# Nanobody edits against an alphaproteobacterial tetratricopeptide repeat protein

The target was a tetratricopeptide repeat protein from Alphaproteobacteria, or possibly one domain of it.

Target sequence: MKENKLVKVDKLIRERKIDEAQFELSKLGSEFYKNPEYLYLRGKIFYLNKLYYLAIDTLLIALEFEQNNKNYNLIAEIYDVLGNKELSKKFLNFNSRLMAANSLKDELSGIYRKNH

Starting nanobody, numbered sequentially along the chain: QVQLQESGGGLVQAGGSLTLSCAVSGLTFKRYNFGWFRQAPGKEREFVAAIIVVDGLKYYTDSVKGRFTISRDNAKNTVFLQMNSLKPEDTAVYYCAANPLKDWFGVVHPDGMDYWGQGTQVTVSS

Folding the sequences together gives this model.
Amino acid sequence: MKENKLVKVDKLIRERKIDEAQFELSKLGSEFYKNPEYLYLRGKIFYLNKLYYLAIDTLLIALEFEQNNKNYNLIAEIYDVLGNKELSKKFLNFNSRLMAANSLKDELSGIYRKNH
Amino acid sequence: QVQLQESGGGLVQAGGSLTLSCAVSGLTFKRYNFGWFRQAPGKEREFVAAIIVVDGLKYYTDSVKGRFTISRDNAKNTVFLQMNSLKPEDTAVYYCAANPLKDWFGVVHPDGMDYWGQGTQVTVSS
Repeated sequence: MKENKLVKVDKLIRERKIDEAQFELSKLGSEFYKNPEYLYLRGKIFYLNKLYYLAIDTLLIALEFEQNNKNYNLIAEIYDVLGNKELSKKFLNFNSRLMAANSLKDELSGIYRKNH
Repeated sequence: QVQLQESGGGLVQAGGSLTLSCAVSGLTFKRYNFGWFRQAPGKEREFVAAIIVVDGLKYYTDSVKGRFTISRDNAKNTVFLQMNSLKPEDTAVYYCAANPLKDWFGVVHPDGMDYWGQGTQVTVSS
């Protein structure tokens, strides 16, 4: 149910219907305010409206609830647009660490299943 | 001290018009989004209209599109709701509300608003 509403917003963004995506996301109540996907979409729409520091702040809040590669990637992209290569690189590095950690978890899960 | 004070409500016949005003003080008017919400007896407070500080974007609930217009006057620190073609279903207490730019995506839902007025009654008779 909640995911269906967020999928609709994401689809509207992919279709370049940003104003519609903004309005649909704005209809959602407080049950979404701590949802990491909701916060990612807010940050994405802020970014598409060139509200770069609001986008970064929103994406950082999303990371407080769940670490996620797409949030790190988008923050890095925003800092690159802002001309801050050092911070862009730092956030790409956080993304790489998360990908490496997830790959290790998958390998360990596979080893455990094979030994059963 | 932030204050939002609504005025302009009253009794009007169906098909009539009213203009609601919301006088705002105690905040930097240009940095805030504003909305109008309404609450009929026994119902939850619902979204009517919002005006967003970014590019002056305006949102309306479906039932008022084409009949209501939200606007703002930065020189007077005042938000307006022009209500035309009023229907009995529009009868409610109307509230002005505000939130800062960072909470832009909260203007359509009551949970997203930081400051509220006391409300003004609008009654539309048959």

All structures and binding outcomes here were computed, and none was tested at the bench.

## The CDR2 and CDR3 loops

The first mutant, F105W/G112S, underperformed the starting design in silico. It enlarged an aromatic side chain in CDR3 and replaced a flexible glycine further along the loop. Neither nanobody could be placed reliably on the target, so there were no dependable contacts to explain the difference. The starting design remained the baseline.

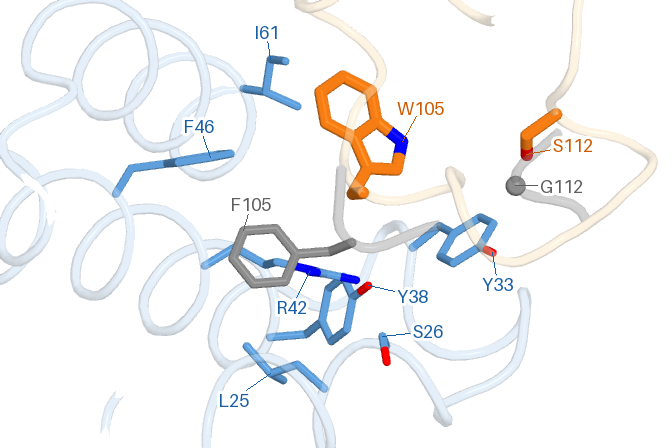
F105W/G112S, with old side chains in gray, new ones in orange and target residues, including Y33, R42 and F46, in blue. The close-ups each come from a single predicted structure, whose polar contacts are dashed; the discussion ignores those that don't recur across predictions.

Y59L/G112A also fell short of the baseline computationally. It exchanged a CDR2 tyrosine for an aliphatic side chain and added a methyl group at 112, and the binding mode stayed unresolved.

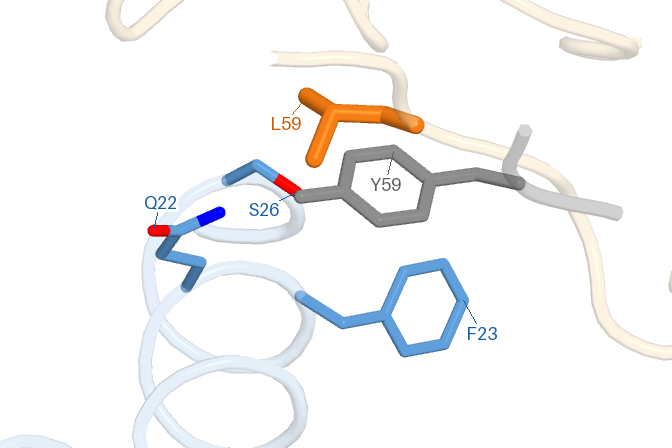
Y59L with target residues Q22, F23 and S26.

With L101F/W104G, the in silico result was again below the baseline. CDR3 gained a ring at 101 and lost its indole at 104, but no trustworthy complex emerged in which to judge that trade.

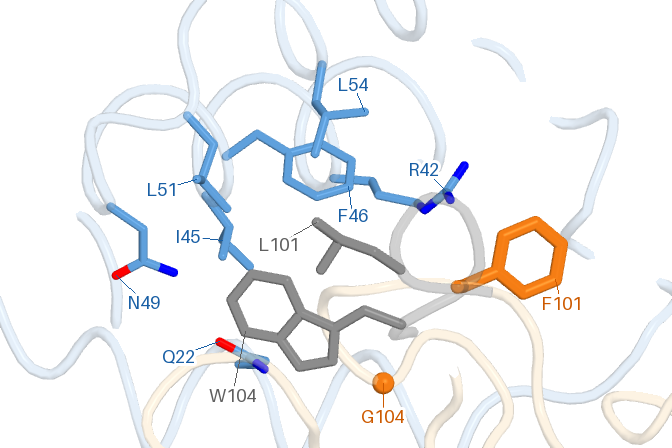
L101F/W104G with target residues including R42, F46, L51 and L54.

K102R/H109N underperformed in the prediction. These fairly mild CDR3 edits kept the positive charge at 102 and a polar group at 109, and left the nanobody's placement uncertain.

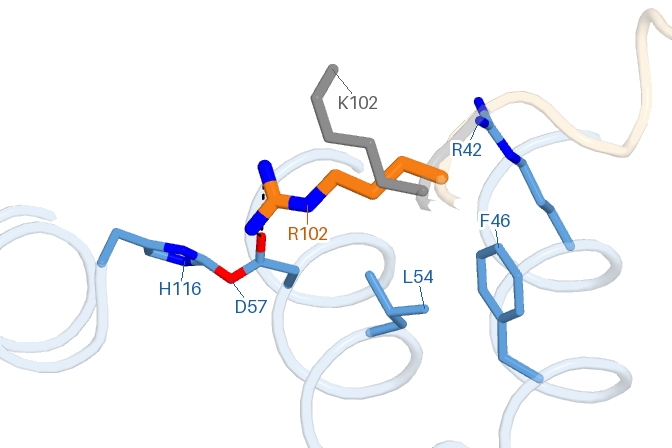
K102R with target residues including R42, F46, L54 and D57.

D103Q/G112E was computed to do worse than the baseline. In effect it moved a negative charge along CDR3, from 103 to 112, and neither new side chain had an identifiable partner on the target.

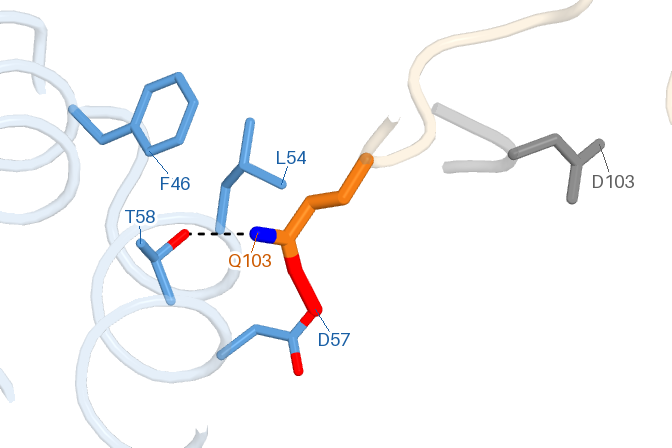
D103Q with target residues F46, L54, D57 and T58, the old binder overlaid on the new pose.

Y59F/D103E trailed the baseline in silico as well. Removing a hydroxyl in CDR2 and lengthening an acid in CDR3 produced no credible docking, so the result said little about either position.

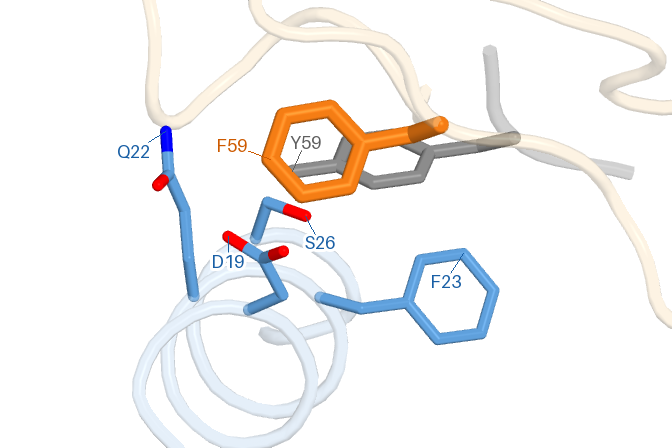
Y59F with target residues D19, Q22, F23 and S26.

The prediction for K102S/D111N was another underperformance. The edits neutralized a positive and a negative charge in CDR3. With the complex still undefined, the loss could not be traced to any contact.

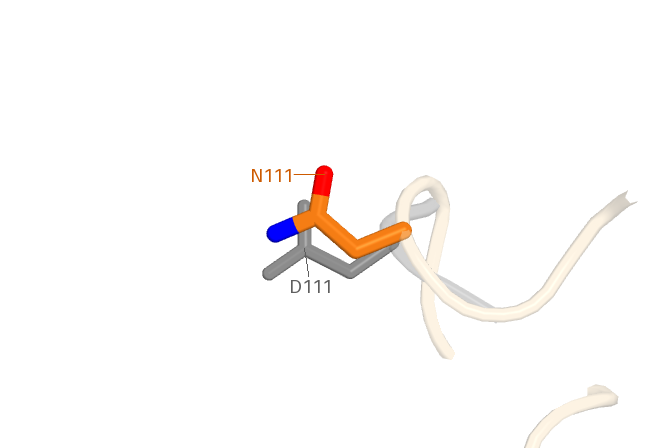
D111N, the old binder overlaid on the new pose, with no target residue near enough to draw.

## The middle of CDR3 and its neighbors

V107P/V108A outperformed the baseline by a wide margin in silico. The nanobody now had a well-defined position on the target. Its A108 lay against target F23, S26 and K27 and formed a main-chain hydrogen bond with the backbone of S26, while its P107 only grazed S26.

Valine branches close to the backbone, which restricts how a loop can bend and approach a surface. Replacing one or both valines may have let CDR3 settle against this target helix, although the mutant did not separate the two edits. Both were carried forward into the new baseline.

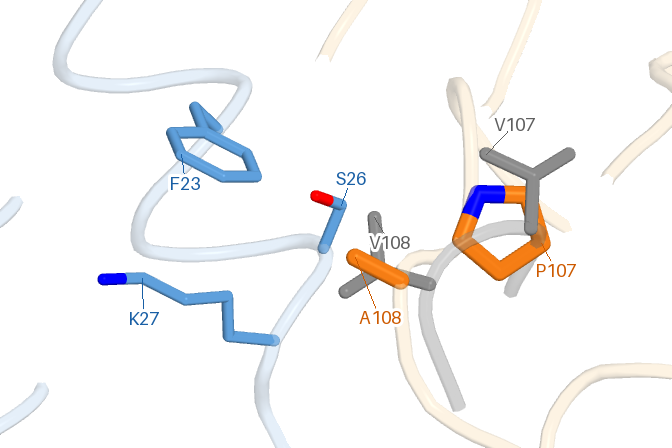
V107P/V108A with target residues F23, S26 and K27.

L101S/A108L underperformed this baseline in the model. Binder L108 kept the alanine's contacts, including the backbone hydrogen bond, so a larger side chain could evidently be accommodated there. S101, however, lost the leucine's packing against target L54, and binder L57 in CDR2 came away from target D19. The lost packing was a plausible cause, but either edit could have been responsible.

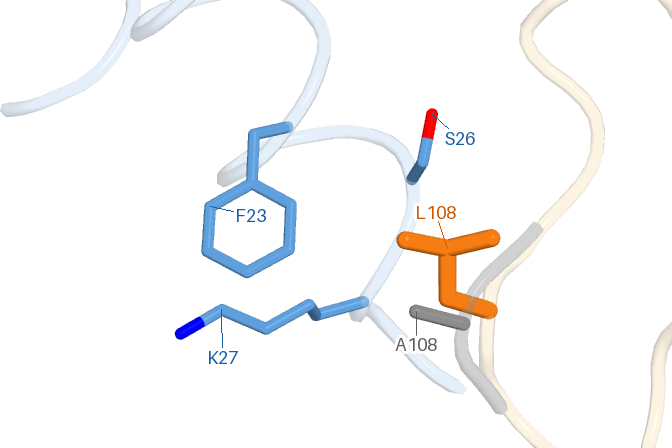
A108L with target residues F23, S26 and K27.

I52F/G106T came out behind the baseline in silico. In CDR2, I52 had only brushed target Q22, whereas F52 rested on both Q22 and S26. In CDR3, G106 had been at the edge of target S26, whereas T106 packed against target Y33 and hydrogen-bonded to it. Both positions gained contacts, so the contacts did not account for the decline.

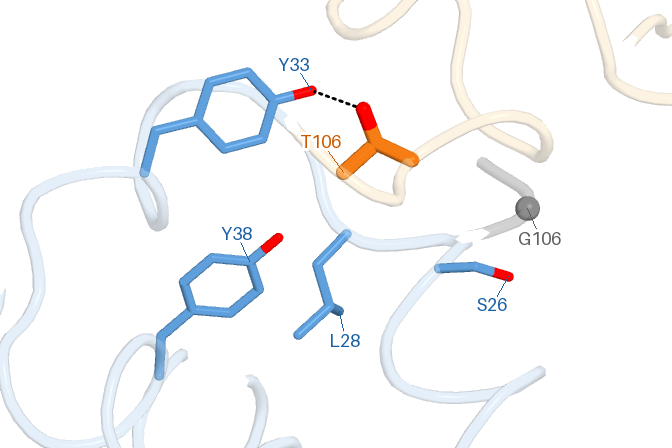
G106T with target residues S26, L28, Y33 and Y38, the old binder overlaid on the new pose.

## Position 111 and the CDR2 side

P107Q/D111M underperformed heavily in silico, and the complex was no longer reliably predicted. In the baseline, binder P107 had made little contact, but D111 had sat against target G29, S30 and Y33 and hydrogen-bonded to both the side chain and the backbone of S30. It did so despite the like charge of target E31 nearby. Methionine could not reproduce that polar grip, which made it the likelier cause, though losing proline could also have reshaped the loop.

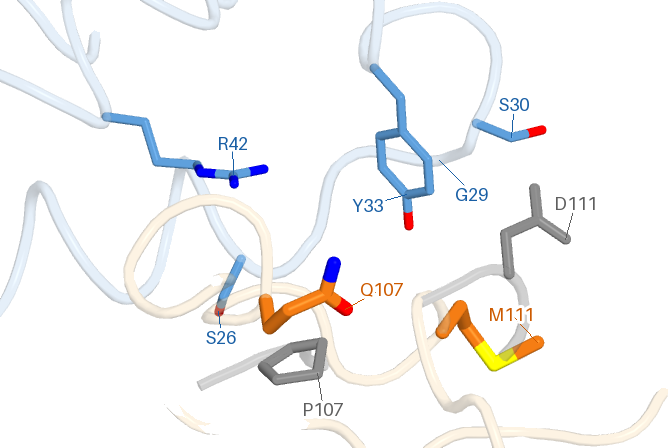
P107Q/D111M with target residues including S26, G29, S30 and Y33, the mutant overlaid on the earlier pose.

W104F/D111E also fell far below the baseline computationally. Binder W104 had packed against target R42 and D111 had held target S30, but the mutant had no dependable binding mode. Glutamate kept the charge and added a methylene, so the S30 site may have needed aspartate's exact reach. The smaller ring at 104 could not be ruled out as a cause.

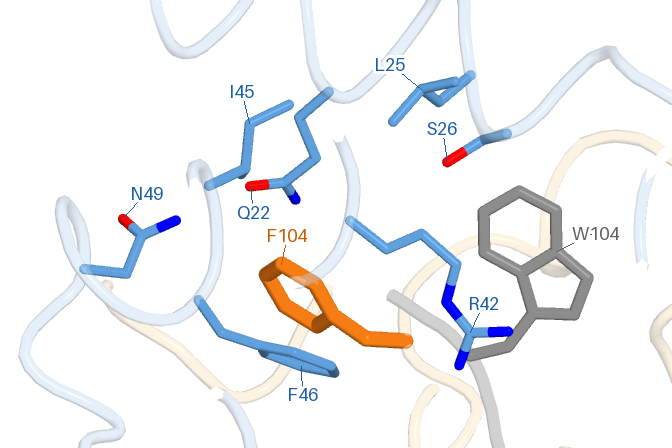
W104F with target residues including Q22, R42, I45 and F46.

For L57H/D111V, the computed outcome was a large underperformance. The nanobody docked differently: binder H57 lay on target Y53, whereas L57 had lain on D19, and V111 made no lasting contact with the target. Valine has no side-chain group to hydrogen-bond with S30, which again pointed to D111 as an anchor, though it had never been changed alone.

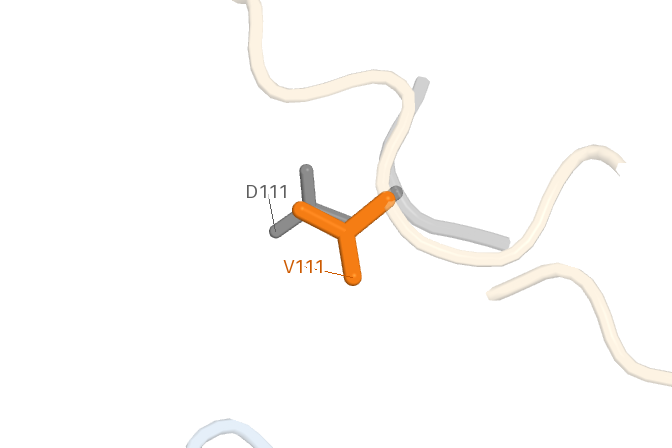
D111V, the old binder overlaid on the new pose, with no target residue near enough to draw.

L57Y/Y59V dropped far behind the baseline in silico. Before these CDR2 edits, binder L57 had packed on target D19, and Y59 had covered target Q22 and F23 while hydrogen-bonding to Q22. Afterwards the nanobody's position was uncertain, even with CDR3 untouched. Valine may have been too short to stand in for the ring at 59, or tyrosine too bulky at 57.

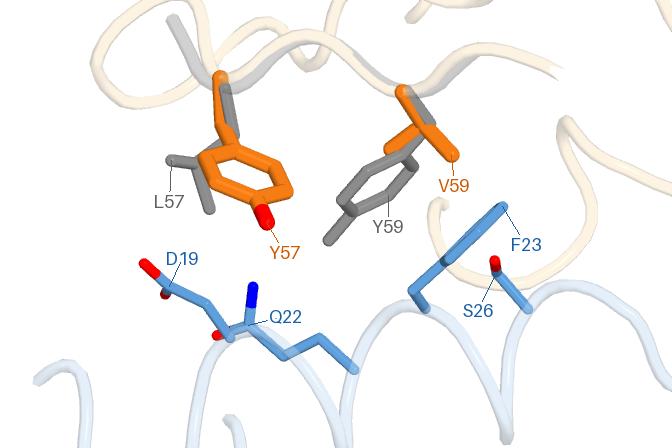
L57Y/Y59V with target residues D19, Q22, F23 and S26, the mutant overlaid on the earlier pose.

## CDR3 positions 102 to 107, and position 59

K102I/W104M performed about level with the baseline in silico. Binder K102 had only skimmed target R42 and L54, while I102 packed on L54 and made a backbone hydrogen bond to R42. At 104, the tryptophan's contact with target R42 gave way to methionine packing on F46. The gains and losses may have balanced, and tryptophan appeared dispensable in this combination. Neither edit was kept.

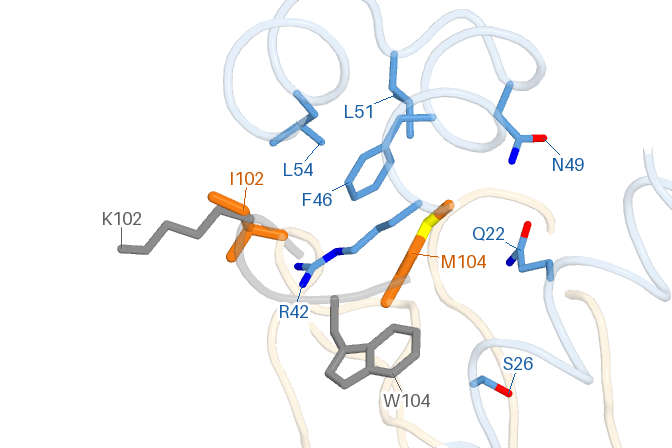
K102I/W104M with target residues including R42, F46, L51 and L54.

F105L/P107V outperformed the baseline in the prediction. Binder L105 kept the phenylalanine's contacts with target Q22, I45 and F46 and also reached R42, so a smaller, more flexible hydrophobe may have fitted this patch better. V107, like the proline, met target S26 only lightly. Elsewhere in the binder, H109 gained a backbone-to-backbone hydrogen bond with S26, while L101 left target L54 and D111 left target Y33.

The credit could not be divided between the edits, and both entered the baseline. Since position 107 was back to its original valine, proline was not required for docking. That suggested, without proving, that V108A had been the important half of the earlier pair.

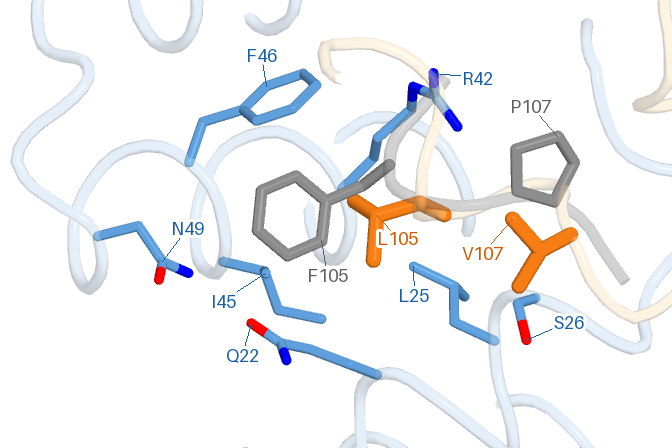
F105L/P107V with target residues including Q22, S26, R42, I45 and F46.

Y59F/G106R came out ahead of that baseline in silico. Binder Y59 had by then been packing only on target F23, with no hydrogen bond to Q22, and F59 packed on both. Where G106 had just touched target S26, R106 lay against target Y33 and hydrogen-bonded to Y38, despite the nearby positive charge of target R42. Binder W104 also gained a hydrogen bond to Q22, and L105 traded contact with target R42 for L25.

Arginine's long chain and flat guanidinium group are well suited to tyrosines, and its reach to Y38 may have supplied something threonine had not. Y59F had earlier been part of an underperforming pair, but in a nanobody with no defined binding mode. Neither edit was isolated, and both were kept.

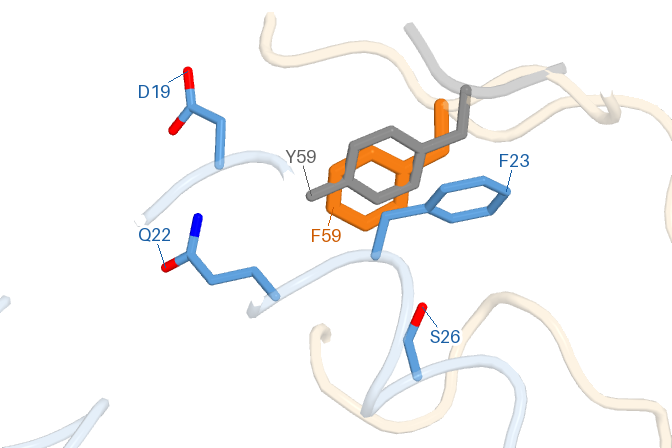
Y59F with target residues D19, Q22, F23 and S26.

## The interface as a whole

The best design carried Y59F/F105L/G106R/V108A relative to the start. It far outperformed the starting nanobody in silico, and its interface was predicted with confidence.

Final sequence: QVQLQESGGGLVQAGGSLTLSCAVSGLTFKRYNFGWFRQAPGKEREFVAAIIVVDGLKFYTDSVKGRFTISRDNAKNTVFLQMNSLKPEDTAVYYCAANPLKDWLRVAHPDGMDYWGQGTQVTVSS

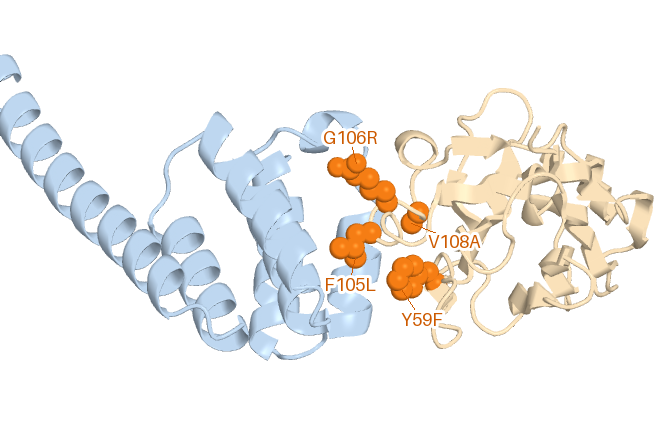
The final complex, with the target in pale blue, the binder in pale orange and side chains that differ from the start as orange spheres.

The predictions favor a CDR3 that runs closely along target residues S26 to S30. Binder A108 and H109 both hydrogen-bonded to the backbone of S26, with alanine the best-supported side chain at 108. Aspartate at 111 supplied a short polar anchor on S30, even with target E31 close by.

They also favor hydrophobic cover for two neighboring patches. Binder L105 packed among target Q22, L25, I45 and F46, and W104 covered F46 and L51 while hydrogen-bonding to Q22. On the other side, binder F59 and framework F47 met target F23, with L57 resting on D19. Around these patches, binder R106 engaged target Y33 and Y38, and D103 formed a salt bridge with target R42.

The changes to avoid, on this computed evidence, are replacing binder D111, even with glutamate, and removing the ring at 59 while enlarging 57. Extra bulk at 52 or 108 showed no benefit in the pairs tried, whereas positions 102, 104 and 107 allowed some variation. All of these preferences came from paired edits, so they are firmer for the combinations than for any single residue.